The target was the uncharacterized protein MJ1213 from Methanocaldococcus jannaschii.

Target sequence: MKDRKILNEILSNTINELNLNDKKANIKIKIKPLKRKIASISLTNKTIYINKNILPYLSDEEIRFILAHELLHLKYGKYHINEFEEELLFLFPNKEAILINLINKLHQKK

Starting nanobody, numbered sequentially along the chain: EVQLVESGGGVVQPGGSLRLSCAASGFKISLAIMYWYRQAAGIERELIASIDLNDDTDYVDSVKGRFTISRDNSENTMYLQMNSLRAEDTGLYYCAAEVLRPRSLELVDYWGQGTLVTVSS

A model of the two together, with the target as the first chain:
């Protein structure tokens, strides 16, 4: 299983990379079944939810991407679409390869 | 907005050939799993062929060796080459895509409207 300590370490590092330390320091990770989503964030609950069904197959880089992706929703909200995409691509120039791997992992259980 | 538009259907004699096209817009087919389905009158829609992000293909037994799924990522278009057509191949042919939406990281299914293939004497 992915170690909770490793997950929280990646989260903390990602919050630092996105300059979110002072505003959103109390974000938690919860693992739950999600049918067709890889992850989601609830700002009300201050929680990132990761899909239980794919987590055992994720690399650390894929987890970092997922957490950064969800935290970028916190950083930019729904109205700063271009800034979201620009920062995501800057952090992850290999975004397309990561997305391909994530799609394949969503389909492993089918 | 996402659209899938099929073309290439028509009337053909048994033993003939057709090539169907599925032009996609609003997403890159290189980042999607693409499918062909068909539906005969009064029957549920049937998956007949798929091509994944690695170009691995799969076919229902009834079309193996006769149909070939392919794609051209530069044209954002998927194809179905149908050879040795039979009367039972008559039906409405749909393309479909499973697309990971980049903003939400959610798999969403999209469907075309279909193109009619009629195989008759």
């Amino acid at each position: 299983m992915k170690d909770r300590k490793i997950l929280n370490e990646i989260l903390s590092n990602t919050i630092n990379e996105l300059n979110l330390n002072d505003k959103k320091a109390n974000i938690k990770i919860k693992i739950k079944p999600l049918k067709r989503k890889i992850a989601s964030i609830s700002l009300t609950n201050k929680t990132i939810y990761i899909n239980k069904n794919i987590l055992p197959y994720l690399s650390d880089e894929e987890i970092r991407f997922i957490l950064a992706h969800e935290l970028l929703h916190l950083k930019y909200g729904k109205y700063h679409i271009n800034e979201f995409e620009e920062e995501l691509l800057f952090l992850f120039p290999n975004k397309e390869a990561i997305l391909i791997n994530l799609i394949n992992k969503l389909h492993q259980k089918k | 907005e996402v659209q899938l538009v099929e073309s290439g259907g028509g009337v053909v004699q048994p033993g003939g050939s057709l090539r169907l096209s599925c032009a996609a817009s609003g997403f890159k087919i290189s980042l999607a799993i693409m499918y062909w389905y068909r539906q005969a009158a009064g029957i549920e829609r049937e998956l007949i062929a798929s091509i994944d992000l690695n170009d691995d293909t799969d076919y229902v037994d009834s079309v193996k060796g006769r149909f070939t799924i392919s794609r051209d990522n530069s044209e954002n278009t998927m194809y179905l080459q149908m050879n040795s057509l039979r009367a039972e191949d008559t039906g409405l042919y749909y393309c479909a895509a499973e697309v990971l939406r980049p903003r939400s990281l959610e798999l969403v299914d999209y469907w075309g409207q279909g193109t009619l293939v009629t195989v008759s004497s």

All structures and outcomes here are a model's predictions, unverified by experiment.

The first step was I29V, for which the model expected slightly improved binding. Neither side chain at this CDR1 position made steady contact with the target. Binder R103 and L105 even shed some contacts, so the interface did not explain the small gain. The swap became part of the parent sequence.

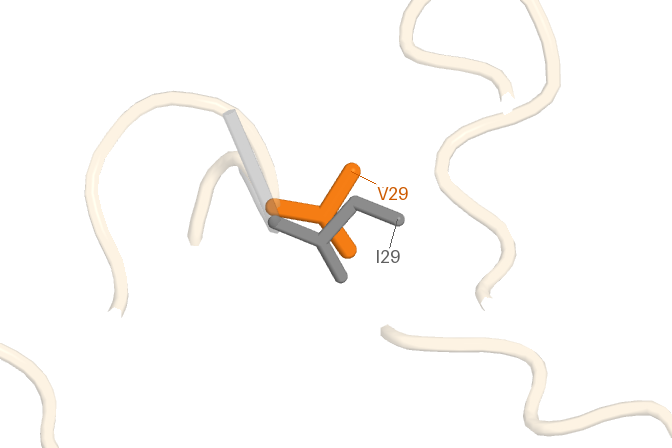
Close-up of I29V, with the old side chain gray and the new one orange; target residues, blue in other close-ups, are too distant to appear. Each close-up shows one of several predicted models, with close polar atoms joined by dashes; a bond that most other predictions lack is treated as absent in the text.

Next came D56N, probably a better binder, and it was carried forward too. This CDR2 residue had no lasting target contact in either form, although binder L107 shifted its packing from target R36 to H107. Removing a negative charge may have helped indirectly.

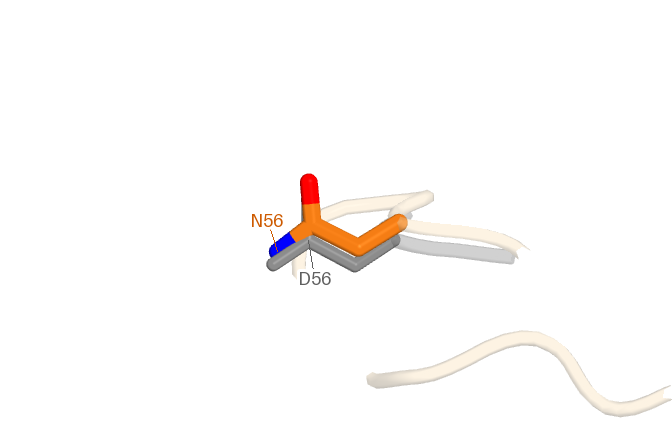
D56N, with no target residue near enough to draw.

R103G, in CDR3, was likely beneficial for binding and joined the parent sequence. Glycine gave up the arginine's packing against target F84 but kept the backbone hydrogen bond to H73, which needs no side chain. Some contacts elsewhere disappeared, while binder L31, L105 and L107 reached target L99, I66 and I103, respectively. A small, flexible residue may have let the leucines settle better.

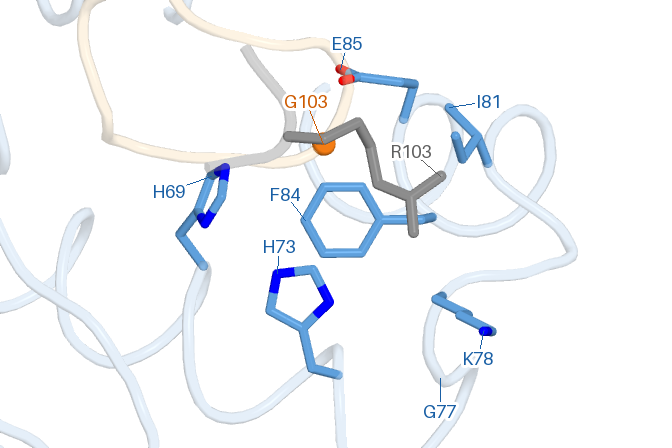
R103G among target residues including H69, H73, I81 and F84.

Once G103K was made, the predicted grip was far looser than the parent's. Lysine lay against target H80, and the backbone hydrogen bond moved there from H73. Binder L31 and L105 lost their new contacts, suggesting again that a long, positive side chain here seated the loop less well. Glycine stayed.

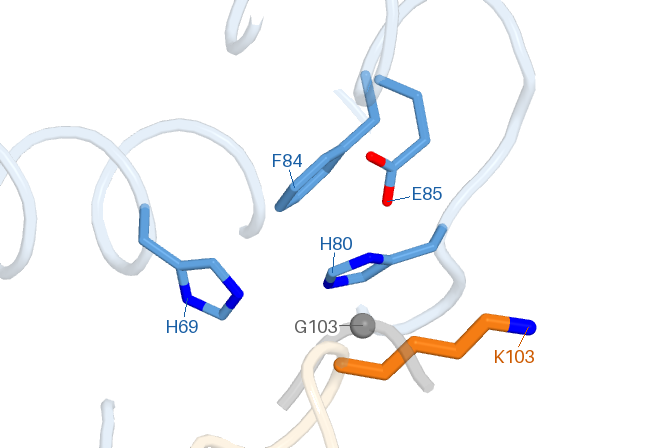
G103K with target H69, H80, F84 and E85.

According to the prediction, L105Q made the binder worse at holding the target, and it was dropped. Glutamine kept this CDR3 leucine's backbone pairing with target I38 and its packing against I38, I66 and H69, and even added hydrogen bonds to E70 and the I66 backbone. Those bonds probably did not repay the cost of burying a polar amide among largely hydrophobic neighbors.

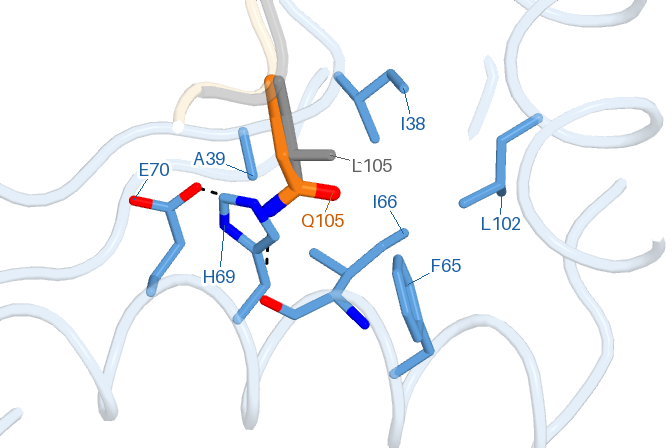
L105Q with target I38, A39, I66, H69 and E70.

Adding K28N made no real difference to modelled binding, so the parent sequence stood. The CDR1 lysine had formed a salt bridge with target E96, which the shorter, neutral asparagine only grazed. That charge pair apparently contributed little.

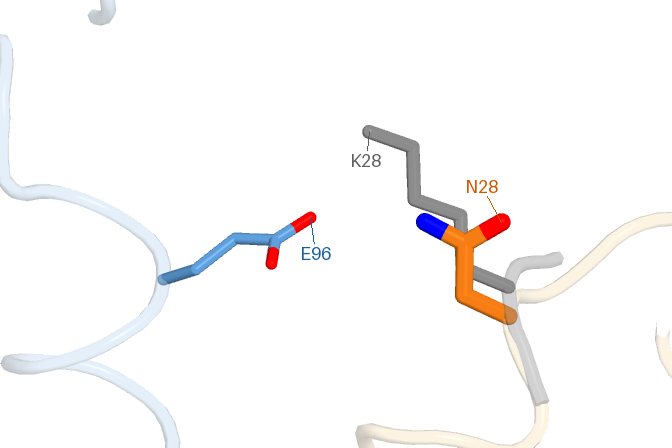
K28N beside target E96.

Given K28Y, the model again expected essentially unaltered binding. Tyrosine found no stable partner, though binder S30 picked up a hydrogen bond to target E96. Lysine was retained, but both swaps suggested its salt bridge was dispensable.

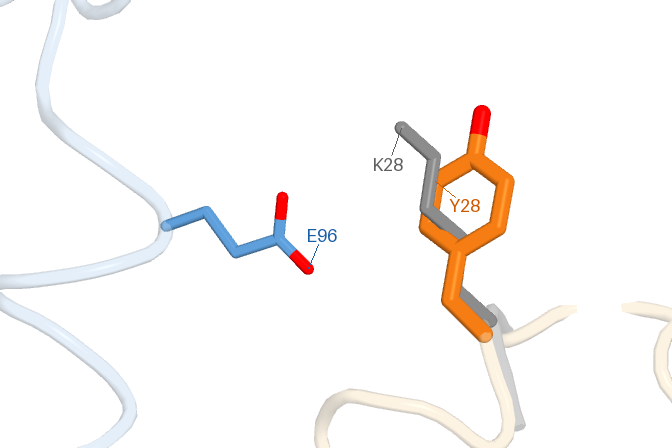
K28Y beside target E96.

The next step, L53V in CDR2, was probably a neutral change and was not kept. Leucine had rested on I100 and I103 of a target helix, whereas the shorter valine reached only I100. Binder I33 gained contact with target I103, perhaps compensating.

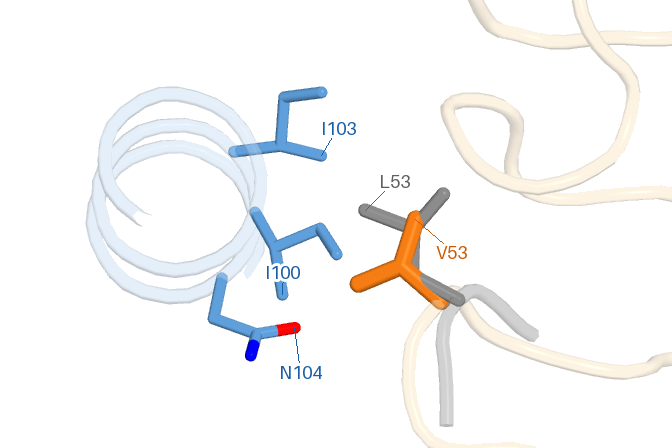
L53V facing target I100, I103 and N104.

L105Y was likely very detrimental to binding relative to the parent sequence. Tyrosine packed against target F65, H69 and L99, abandoning I38 and I66 and losing the backbone hydrogen bond to I38. The ring seemed too bulky for the leucine's place. Together with the glutamine result, this pointed to a need for a medium-sized hydrophobic residue, and leucine remained.

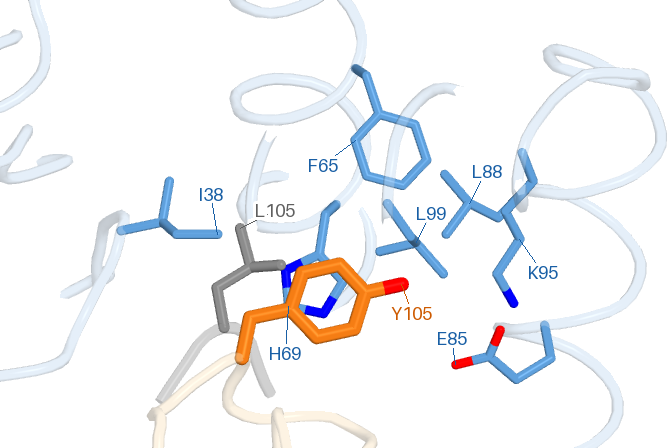
L105Y among target residues including I38, F65, H69 and L99.

With E106Y in place, the binder was predicted to grip much more loosely, and the swap was discarded. The CDR3 glutamate had lain against target K37, in a basic loop that plausibly suited its negative charge. The model could not place the tyrosine variant reliably, so its contacts offered no firm explanation.

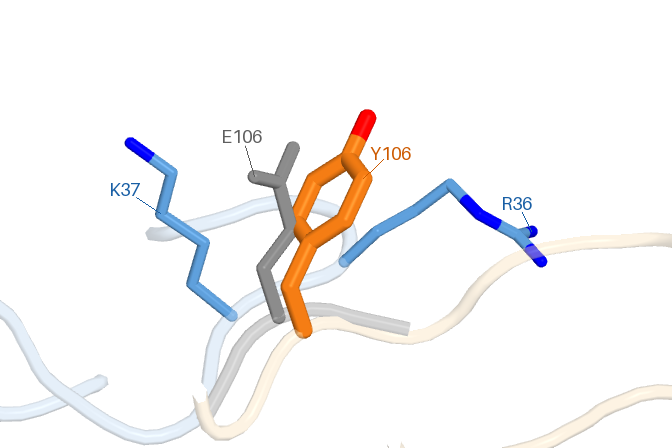
E106Y near target R36 and K37.

By the model's reckoning, L53M left the binder no better or worse at holding the target. Methionine, flexible and similarly hydrophobic, covered target I100 and I103 as leucine had. Binder N54 lost its hydrogen bond to target N104 without evident cost. The parent sequence was unchanged.

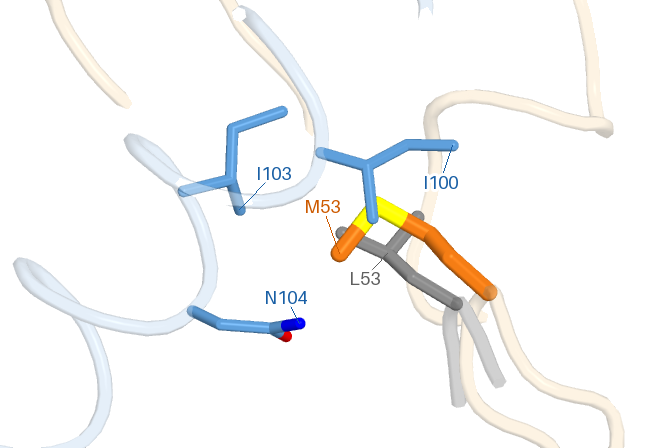
L53M facing target I100, I103 and N104.

Introducing D109Q was expected to leave binding about the same, and it was not adopted. The CDR3 aspartate's salt bridge with target R36 gave way to a glancing contact. Binder E98 still paired with that arginine, which may be why the loss was tolerated.

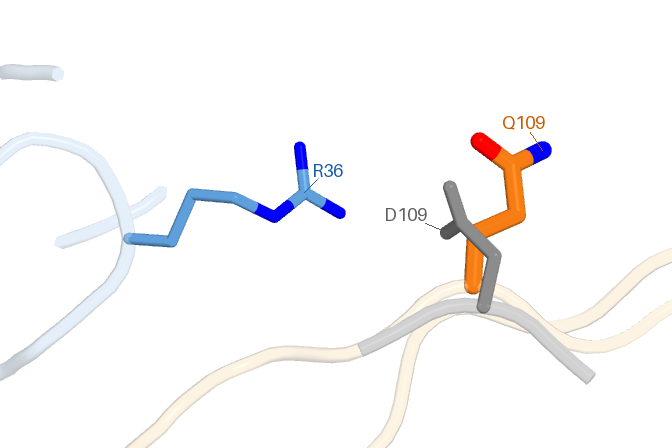
D109Q beside target R36.

For L53Y, the model anticipated little change in binding. Tyrosine preserved the packing on target I100 and I103 and added hydrogen bonds to N104 and H107. Meanwhile, binder N54 and I33 lost their own contacts with those last residues, so gains and losses may have cancelled. Leucine was kept.

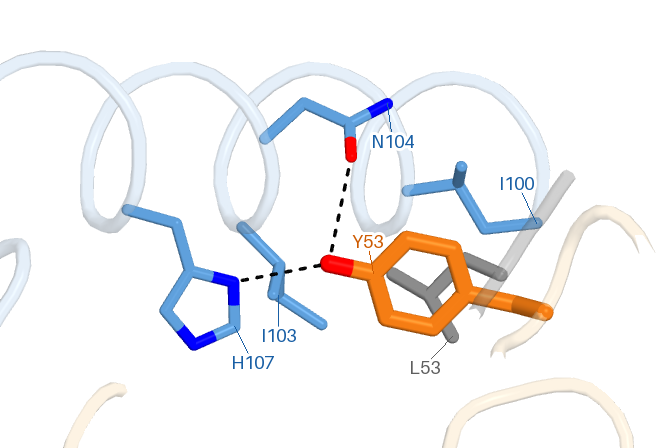
L53Y with target I100, I103, N104 and H107.

Then came L100I in CDR3, probably a slightly worse binder, and it was set aside. Both isomers touched target I103, but binder L31 and L107 lost some packing and E98 lost its hydrogen bond to target H107. Branching closer to the backbone may have nudged the loop, though similar losses had accompanied neutral swaps.

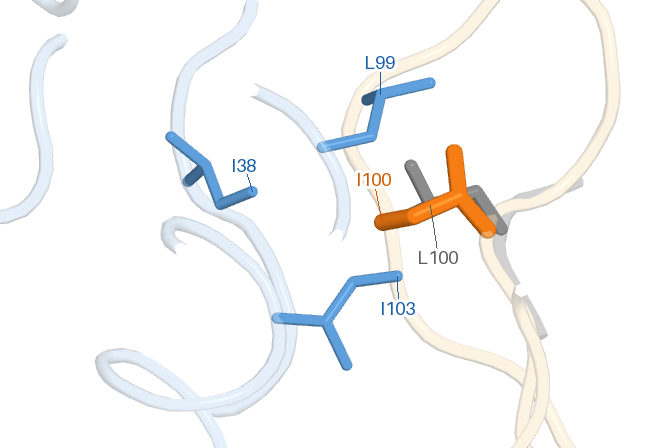
L100I with target I38, L99 and I103.

L107E was likely to harm binding severely, so the parent sequence stood. This CDR3 leucine had nestled against target I103 and L106 while its backbone hydrogen-bonded to R36. With glutamate, no trustworthy binding arrangement emerged. A reasonable inference was that a charged side chain could not occupy that hydrophobic patch.

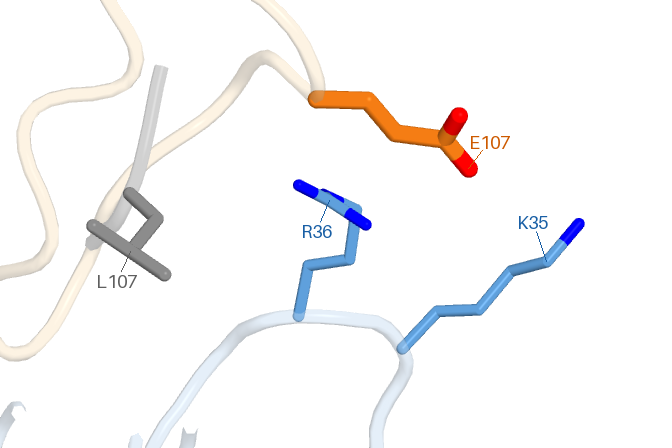
L107E near target K35 and R36, with the old binder superimposed on the new pose.

Once L53P was made, the computed grip was looser, and the swap was rejected. Proline kept contact with target I100 and lost I103, but valine had done the same without penalty. Proline's backbone constraint was therefore the likelier cause, consistent with binder N54 and G103 losing their hydrogen bonds to target N104 and H73.

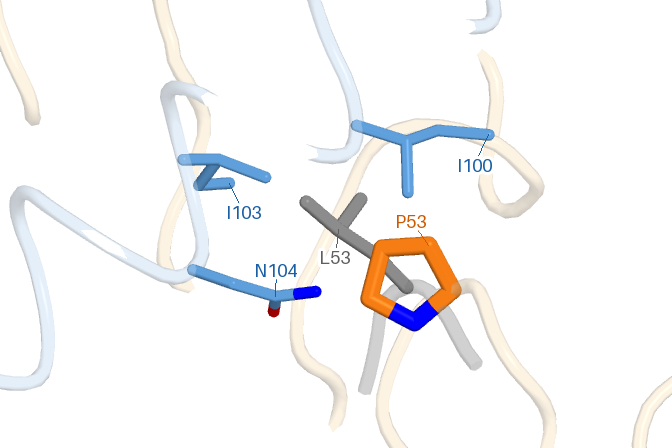
L53P facing target I100, I103 and N104.

E98Q, according to the prediction, weakened the binder's hold and was not kept. The CDR3 glutamate had formed a salt bridge with target R36 and a hydrogen bond with H107, while glutamine merely brushed them. Since the two side chains are close in size, and neutral swaps had also lost the H107 bond, the missing charge probably mattered most.

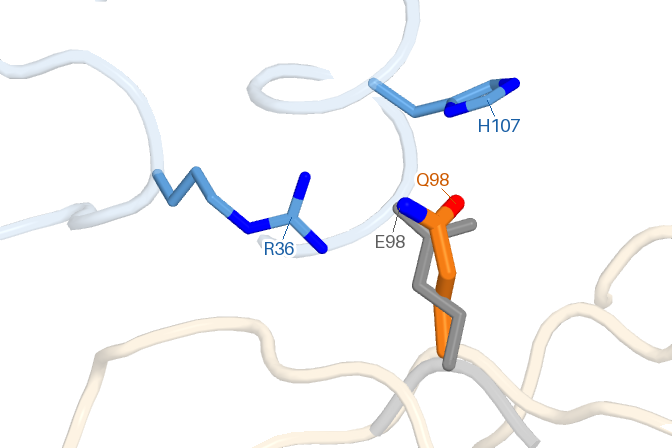
E98Q with target R36 and H107.

The best design combined I29V, D56N and R103G. It was predicted to bind far better than the starting nanobody, with a confidently modelled interface.

Final sequence: EVQLVESGGGVVQPGGSLRLSCAASGFKVSLAIMYWYRQAAGIERELIASIDLNDNTDYVDSVKGRFTISRDNSENTMYLQMNSLRAEDTGLYYCAAEVLRPGSLELVDYWGQGTLVTVSS

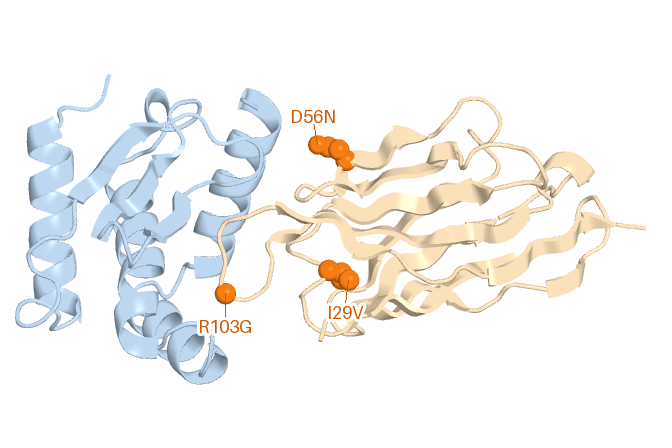
The whole final complex, with the target pale blue, the binder pale orange and the side chains changed by I29V, D56N and R103G as orange spheres.

Overall, the predictions favored a CDR3 whose backbone paired with the target loop at R36 and I38, anchored by leucines. Binder L105 covered target I38, I66 and H69, while binder L107 covered target I103 and L106. They also favored glutamate at binder position 98 for target R36, glutamate at 106 beside target K37, glycine at 103 and, mildly, leucine over isoleucine at 100. Outside the direct contacts, binder N56 and, slightly, V29 were preferred for unclear reasons.

Binder L31, I33 and L53 lined the helical target surface from E96 to H107, with position 53 accepting valine, methionine or tyrosine about equally. The salt bridges from binder K28 and D109 each looked optional. The swaps to avoid, as modelled, were lysine at 103, a polar or bulky aromatic residue at 105, tyrosine at 106, a negative charge at 107, proline at 53 and loss of the charge at 98.